Side-chain substitutions in a minibinder against a bacterial methyltransferase

A surface rich in alanine poses a particular chemical problem: methyl groups offer neither hydrogen bonds nor much shape to grip. The site considered here, on a class I SAM-dependent methyltransferase from Limosilactobacillus fermentum, combines such helical surfaces with loops and a scattering of aromatic and charged side chains. The binder is a helical protein of 67 residues. All structures and binding outcomes described here are computed, not measured.

Target sequence: MQSTKYKLIDRVVGETRLAATDQVLDLGCGHGAVMLAVAKHLEAPGKVTGVDIWKKVDQAGNSQAATQAVIEAAGVSQVAQLQTADMTALPFNDNQFDAVFASLSLHNVKPKQARRQALTEALRVLKPGGRLVIIDIEHSGEYRRALATLGAQEIEVINAGLDGVYGVMVTRVLTASK

Starting binder sequence: QKEKLSKELREELFELFEIAKYYGSPKIFYAGYKVMLKNNPKNAEALKKFFEELFPELLKFLKSSSQ

Here is the predicted structure of the unmutated complex.
């Protein structure tokens, strides 16, 4: 059952057609599922950087250290790294990344204006012609409209299938170019 | 004692299990579990109990999948 989520991630990453030396950013990387999928396509100096706020005050606590342990255990430390960052104010240069992913993360950013700021930052750090890929369970229409006003090109939204606890939530894949 | 893990901790450990299952690596599950255990000492007994329920299932799944 959970394997459909990871199969979707693998397919979406494969369809992005990353080059082995690409610089890739994963927004709200969590336990690293997208990073592991991306790492399969990379060779040094290619790199996927995963960012998260890690819930630093969270007593459930799992944080950067757990995700780092996943990366190390998966054997991808040569092409994967972590950094603490807020996706609404990314600590990266303009035009730094070939691709930016956000999987099941952007919907947690509130309010709507903060989600728009995260999209602004995602486009800022993308290189011209770079790809933005959003996998999410809600707000894809909001993302599409915001990205259009921000000047993104080739905006597409595709239904990925019905997954979820309640059976009514639709996972959608939004792709766009800078 | 029948301590319950918080919903958040149960979901987190289960996600590590699912990643490990998909990538065929019990090492991923154990490595993440060890960090969770270190960082949640008051929940250590409950975490260990849940891990001990899941880890044999992971190994069984991976063994059957190798055929």
């Amino acid at each position: 059952m959970q394997s459909t989520k990871y199969k979707l991630i693998d397919r979406v990453v494969g369809e992005t057609r990353l080059a082995a030396t690409d610089q890739v950013l994963d927004l709200g990387c969590g336990h690293g599922a997208v990073m592991l999928a991306v790492a399969k396509h990379l060779e040094a100096p290619g790199k996927v950087t995963g960012v998260d706020i890690w819930k630093k005050v969270d007593q459930a606590g799992n944080s950067q250290a757990a995700t780092q342990a996943v990366i190390e255990a998966a054997g991808v430390s040569q092409v994967a790294q972590l950094q603490t960052a807020d996706m609404t104010a990314l600590p990266f240069n303009d035009n730094q990344f070939d691709a930016v992913f956000a999987s099941l993360s952007l919907h947690n950013v509130k309010p709507k204006q903060a989600r728009r700021q995260a999209l602004t930052e995602a486009l800022r750090v993308l290189k011209p012609g770079g790809r933005l890929v959003i996998i999410d369970i809600e707000h894809s229409g909001e993302y599409r409209r915001a990205l259009a006003t921000l000047g993104a090109q080739e905006i597409e939204v595709i239904n990925a299938g019905l997954d979820g606890v309640y059976g009514v939530m639709v996972t959608r894949v939004l792709t766009a170019s800078k | 004692q029948k301590e319950k893990l918080s919903k958040e901790l149960r979901e987190e450990l289960f996600e590590l299990f699912e990643i490990a299952k998909y990538y065929g690596s019990p090492k991923i599950f154990y490595a993440g579990y060890k960090v969770m255990l270190k960082n949640n000492p008051k929940n250590a007994e409950a975490l260990k109990k849940f891990f001990e329920e899941l880890f044999p299932e992971l190994l069984k799944f991976l063994k059957s999948s190798s055929q």

Initially, the binder's first helix lies against target Tyr6, Lys7, Asp10, His31 and Leu36, and its second helix covers the target helix that runs from Ala65 to Ala74. Substitutions always refer to the binder. Each trial is made on, and compared with, the best design so far, called the reference.

Trial 1 makes I19Y in the first helix, where the isoleucine rests against target Tyr6 and His31. Predicted binding is weaker. The tyrosine keeps both partners, reaches target Ala33, Leu36 and Val70, and hydrogen bonds to the target backbone from His31 to Ala33, but binder Leu16 loses His31. The larger ring probably gains its contacts by disturbing the packing beside it.

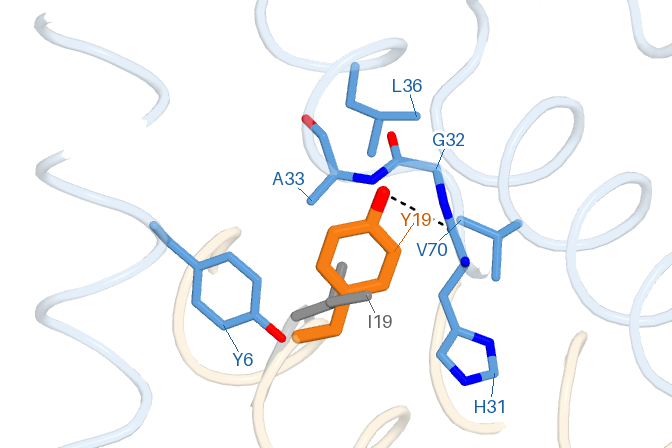
I19Y with target Tyr6, His31, Gly32, Ala33, Leu36 and Val70; in close-ups the old side chain is gray, the new one orange and target residues blue. Here and below, any dashes link polar atoms that lie close in one sampled model; the text follows the consensus of the predictions, so the two can differ.

Trial 2 introduces L9K at a first-helix position with no persistent target contact. The design ranks worse. Lysine finds no steady partner either, so the contacts offer no explanation; the leucine may help hold the binder's own fold together.

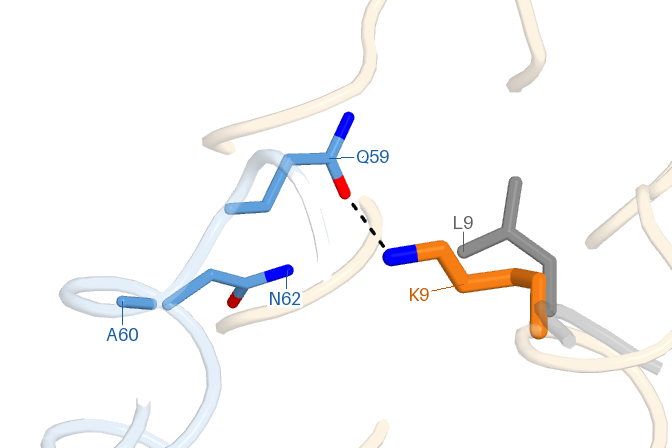
L9K with target Gln59, Ala60 and Asn62.

Trial 3 pairs V35A with S64A. Binder Val35, in the second helix, sits on target Ala65 and Ala66, while Ser64, in the third, has no lasting contact. The pair is computed to be favorable and enters the reference. Ala35 touches the same two alanines, and Ala64 remains off the interface. Alanine suits helices better than valine or serine, and a smaller side chain may let the helices approach more closely, but the two effects cannot be separated.

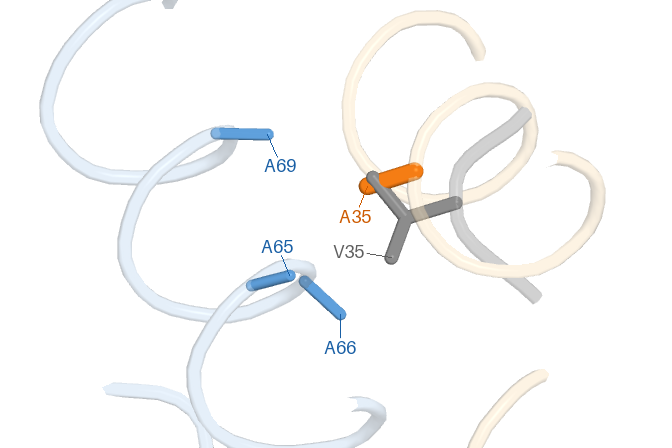
V35A with target Ala65, Ala66 and Ala69.

Trial 4 combines I19Y with A31S, replacing the isoleucine against target Tyr6 and His31 and an alanine against target Ala69. Predicted affinity decreases sharply. The tyrosine again spreads across the site and bonds to the backbone, and the serine stays on Ala69. Binder Tyr22 gains target Ser3, but binder Glu18 loses Tyr6 and binder Ile28 loses Ala74. Crowding at position 19 is again plausible, and a hydroxyl facing a methyl group may add to the cost.

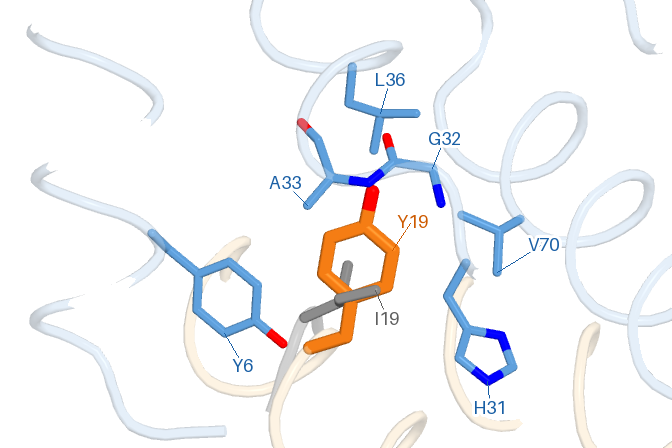
I19Y with target Tyr6, His31, Gly32, Ala33, Leu36 and Val70.

In trial 5, E12N and I19N alter two residues that touch target His31, the isoleucine also touching Tyr6. The variant ranks far worse. No reliable bound arrangement emerges, so new contacts cannot be assigned. Asparagine is short, polar and poor at supporting helices, and either substitution could undermine this part of the interface.

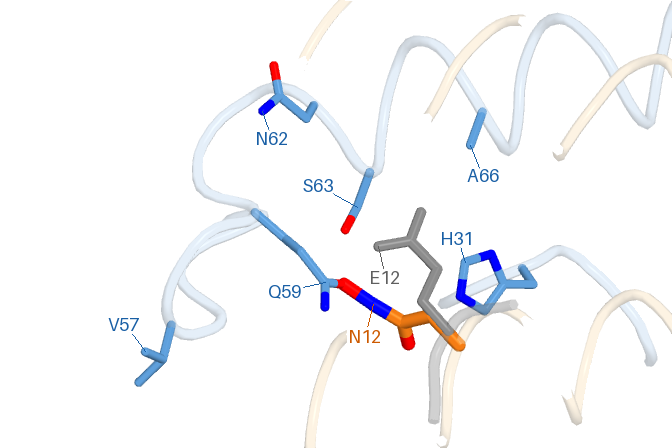
E12N with target His31, Val57, Gln59, Asn62, Ser63 and Ala66.

Trial 6 tests E12L alone, removing the glutamate that lies against target His31. The modelled interaction gets weaker. Leucine still touches His31, hydrogen bonds to it through the backbone and adds target Val57. Since contact is preserved, the likely loss is the carboxylate, which suits this polar loop region better than a hydrocarbon does.

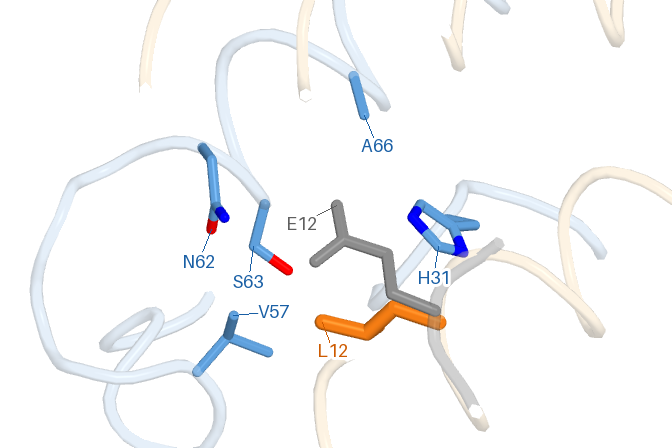
E12L with target His31, Val57, Asn62, Ser63 and Ala66.

Trial 7 makes N39E in the second helix, where the asparagine contacts target Asn62. Predicted affinity increases, and the substitution is carried forward. The glutamate lies against target Ala65 instead. No salt bridge appears, so any benefit from its negative charge would be indirect, and the contacts leave the cause uncertain.

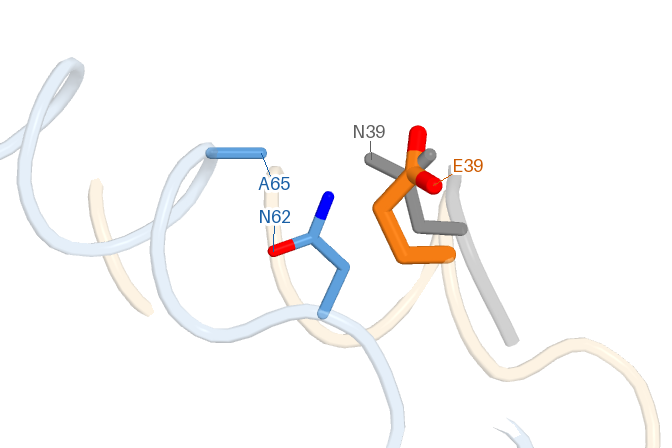
N39E with target Asn62 and Ala65.

Trial 8 joins E8D to Y23N. Binder Glu8 has no steady partner, whereas Tyr23 leans on target Leu36 and hydrogen bonds to the backbone of target Ala37. Predicted binding is essentially unchanged, and the reference stands. Asp8 grazes target Ala60, Asn23 only brushes Leu36 and Lys40, and binder Ile19 picks up target Ala33. The tyrosine's contacts appear dispensable here, although small gains elsewhere could mask their loss.

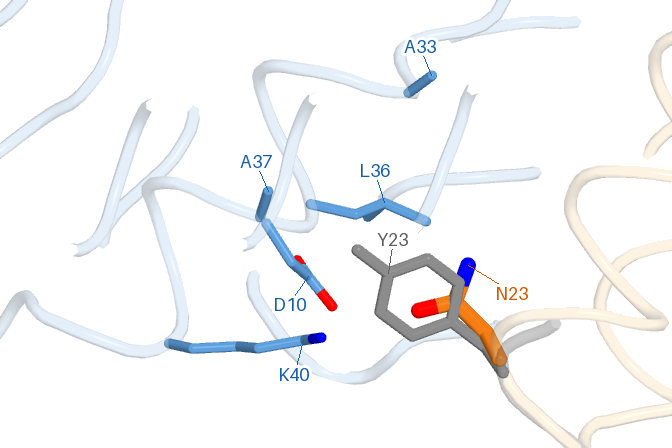
Y23N with target Asp10, Ala33, Leu36, Ala37 and Lys40.

Trial 9 applies K27Y and G32W to the second helix, where the lysine rests on target Ala73 and the glycine lightly touches target Ala66 and Ala69. The combination is computed to be strongly unfavorable. Tyr27 keeps Ala73, Trp32 presses on Ala66 and Val70, and binder Glu15 gains a salt bridge to target Lys5. However, binder Glu18, Ile19 and Ala35 lose target Tyr6, His31 and Ala65, respectively. An indole in the space of a glycine could wedge the proteins apart, though Tyr27 may share responsibility.

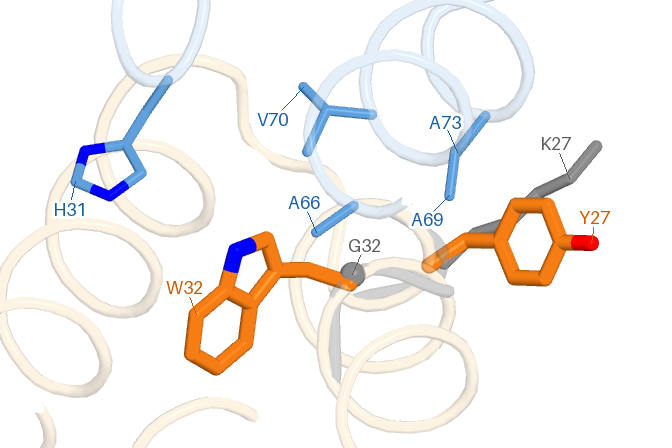
G32W and K27Y with target His31, Ala66, Ala69, Val70 and Ala73.

In trial 10, L5M changes a loop residue touching target Gln59, and E39D shortens the glutamate on target Ala65. The design ranks about the same and is not adopted. Met5 skims Gln59 and Ala60, and Asp39 only just reaches Ala65. Close packing seems unimportant at both positions, and the aspartate preserves the charge that may matter at position 39.

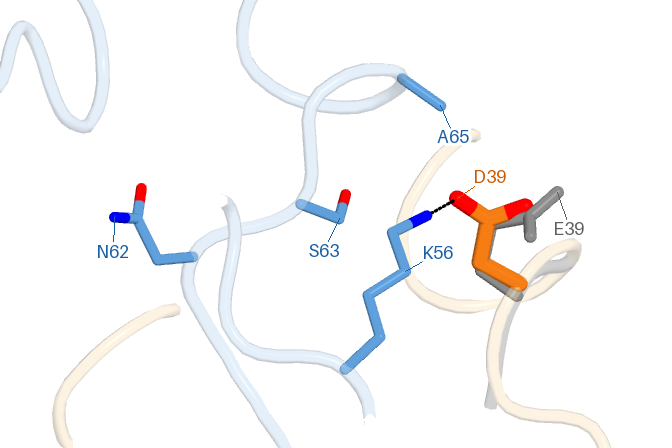
E39D with target Lys56, Asn62, Ser63 and Ala65.

Trial 11 makes L16N, replacing a first-helix leucine that sits against target His31. Predicted binding is much weaker. The asparagine makes only glancing contact with His31 and Val70. Binder Glu15 gains polar bonds to target Lys5 and Tyr6, binder Phe61 meets target Met1, and binder Glu18 loses target Gln2. These shifts suggest that the helix resettles without its hydrophobic support, and that new polar bonds cannot make up for it.

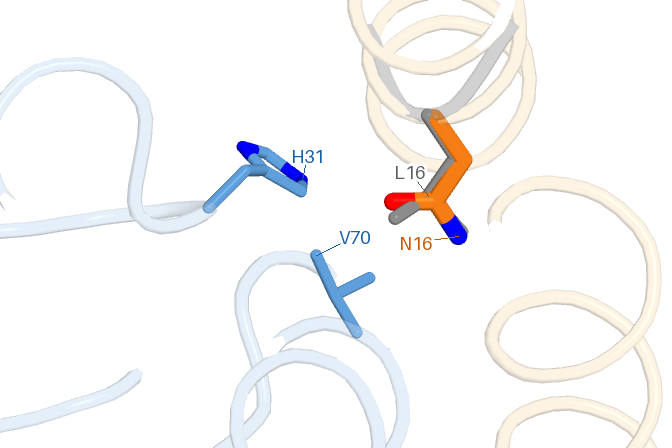
L16N with target His31 and Val70.

Trial 12 combines Y22H and A31R. Binder Tyr22 lies across target Tyr6, Lys7 and Asp10 and hydrogen bonds to the aspartate; binder Ala31 touches target Ala69. Predicted affinity shows no clear change, leaving the reference in place. Histidine retains Tyr6 and the bond to Asp10, while the arginine contacts target Ala73. A smaller ring that can still donate a hydrogen bond may be sufficient at position 22.

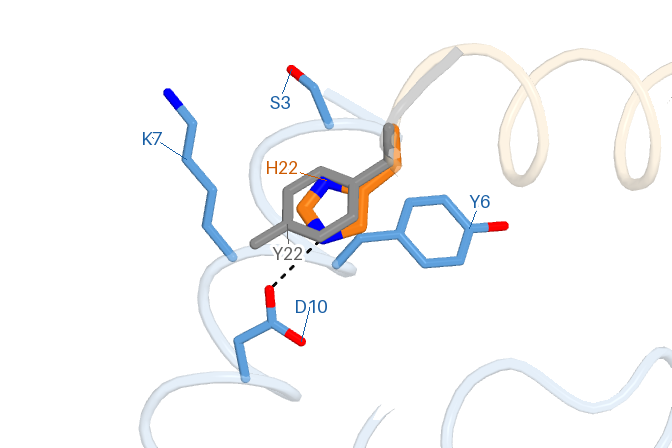
Y22H with target Ser3, Tyr6, Lys7 and Asp10.

Trial 13 tests E15N at another first-helix neighbor of target His31. The substitution is computed to be unfavorable. Asparagine maintains that contact, so the cause may lie in its poorer helix propensity or in the loss of charge near target Lys5, with which the glutamate pairs in some models.

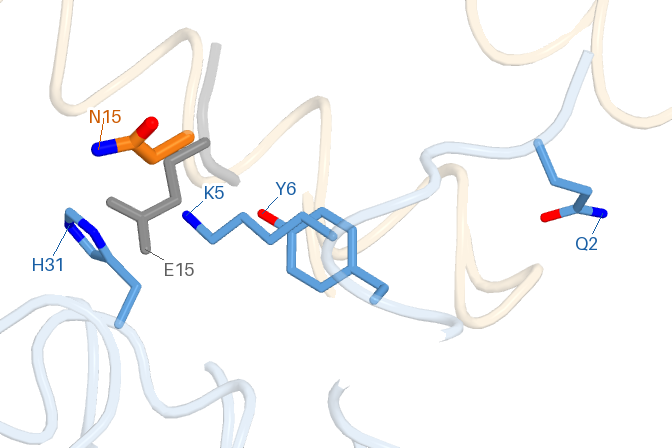
E15N with target Gln2, Lys5, Tyr6 and His31.

Trial 14 brings together E12L and E39D. In this reference, binder Glu12 forms a salt bridge with target Lys55, and Glu39 lies on target Ala65. The modelled interaction weakens. Leu12 contacts target His31 and Gly61 but cannot pair with the lysine, and Asp39 hydrogen bonds to target Ser63. Given trials 6 and 10, losing the carboxylate at position 12 is the likelier cause.

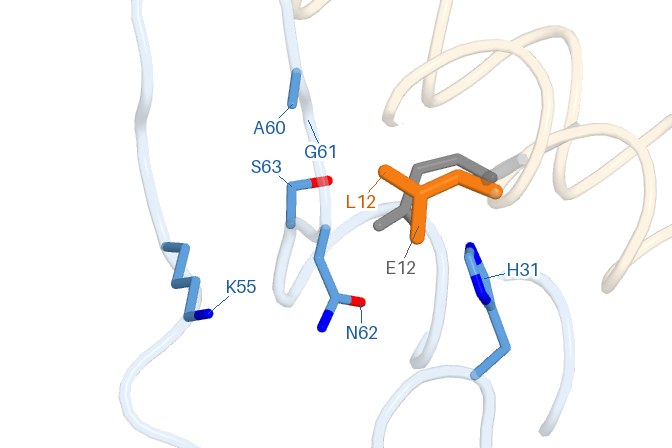
E12L with target His31, Lys55, Ala60, Gly61, Asn62 and Ser63.

Trial 15 makes Y23I, exchanging the tyrosine that contacts target Leu36 and bonds to the Ala37 backbone. The design ranks worse. Isoleucine keeps Leu36 without the hydrogen bond. Asparagine also lacked that bond in trial 8 with no net penalty, so the problem may instead be a β-branched side chain fitting poorly at the end of the helix.

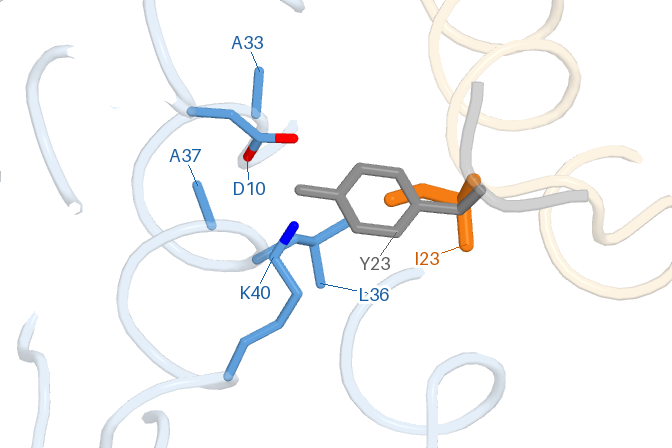
Y23I with target Asp10, Ala33, Leu36, Ala37 and Lys40.

Trial 16 pairs E18A with G32A. The glutamate touches target Gln2 and Tyr6, and the glycine grazes target Ala66 and Ala69. Predicted binding is stronger, and both substitutions join the reference. Ala18 keeps Tyr6, and Ala32 adds a light contact with target Val70, while binder Ala31 and Ala35 lose Ala69 and Ala66, respectively. Replacing glycine may stiffen the second helix without the bulk of tryptophan, but neither substitution is tested alone.

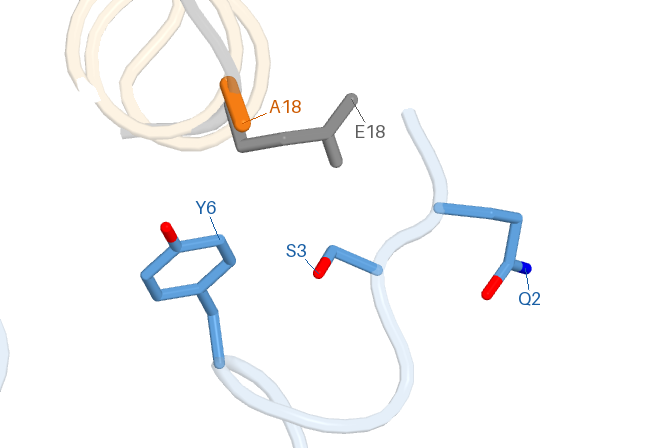
E18A with target Gln2, Ser3 and Tyr6.

Trial 17 introduces F61W in the third helix, where the phenylalanine meets target Met1. Predicted affinity decreases. The tryptophan has no stable target contact, although binder Glu39 gains a hydrogen bond to target Ser63. The larger ring may fit poorly between the binder's own helices and the target's N-terminus.

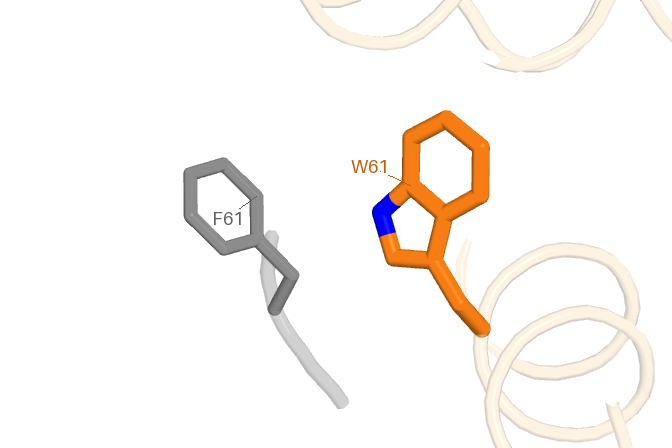
F61W, with the old binder laid onto the new pose and no target residue close enough to be drawn.

Trial 18 combines E8A, at a glutamate now touching target Ala60, with Y22H, at the tyrosine spanning target Tyr6, Lys7 and Asp10. The modelled interaction is about as strong as before, and the reference is retained. Ala8 leaves the interface, His22 again keeps Tyr6 and the hydrogen bond to Asp10, and binder Tyr23 gains target Lys40. This supports the reading that position 22 tolerates a smaller donor ring, and suggests that position 8 contributes little.

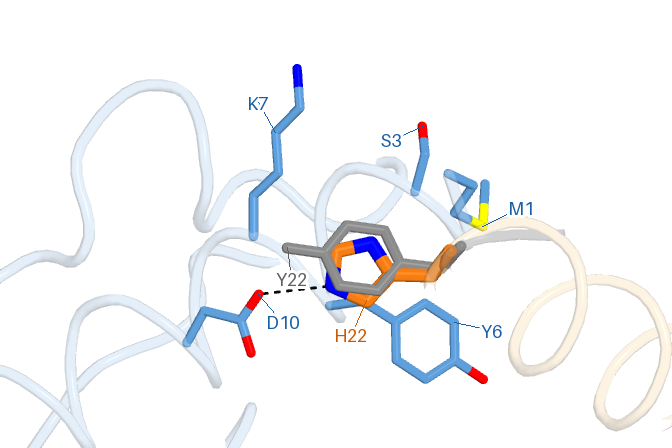
Y22H with target Met1, Ser3, Tyr6, Lys7 and Asp10.

The best design overall comes from trial 16 and carries E18A, G32A, V35A, N39E and S64A. It ranks far better than the starting binder, and its interface is predicted with confidence.

Final binder sequence: QKEKLSKELREELFELFAIAKYYGSPKIFYAAYKAMLKENPKNAEALKKFFEELFPELLKFLKASSQ

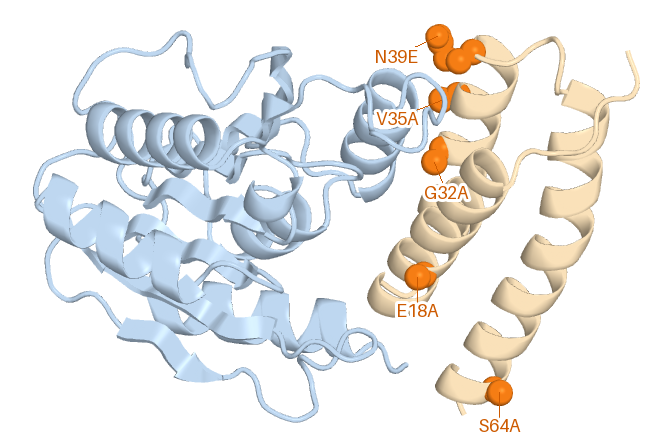
The final complex, with the target pale blue, the binder pale orange and side chains that differ from the start as orange spheres.

The predictions favor a binder whose first helix surrounds target His31 and Tyr6 with medium-sized aliphatic side chains at positions 16 and 19, flanked by glutamates at 12 and 15. At position 22 they accept tyrosine or histidine, each touching target Tyr6 and hydrogen bonding to Asp10. Binder Tyr23 covers target Leu36, and asparagine appears tolerable there whereas isoleucine does not. Against the alanine-rich target helix, the preferred design keeps binder Lys27 and Ile28, whose contacts cover Val70, Ala73 and Ala74, and places alanine at 32 and 35 and an acidic residue at 39. Alanines at 18 and 64 also belong to favored pairs, though their individual contributions are unresolved.

The predictions argue against asparagine in the binder positions around target His31, leucine at 12, lysine in place of Leu9, larger rings at 19 and 61, and the aromatic pair at 27 and 32. Added contacts alone are a poor guide on this shallow surface, where the computed gains come from modest substitutions that largely preserve the existing packing.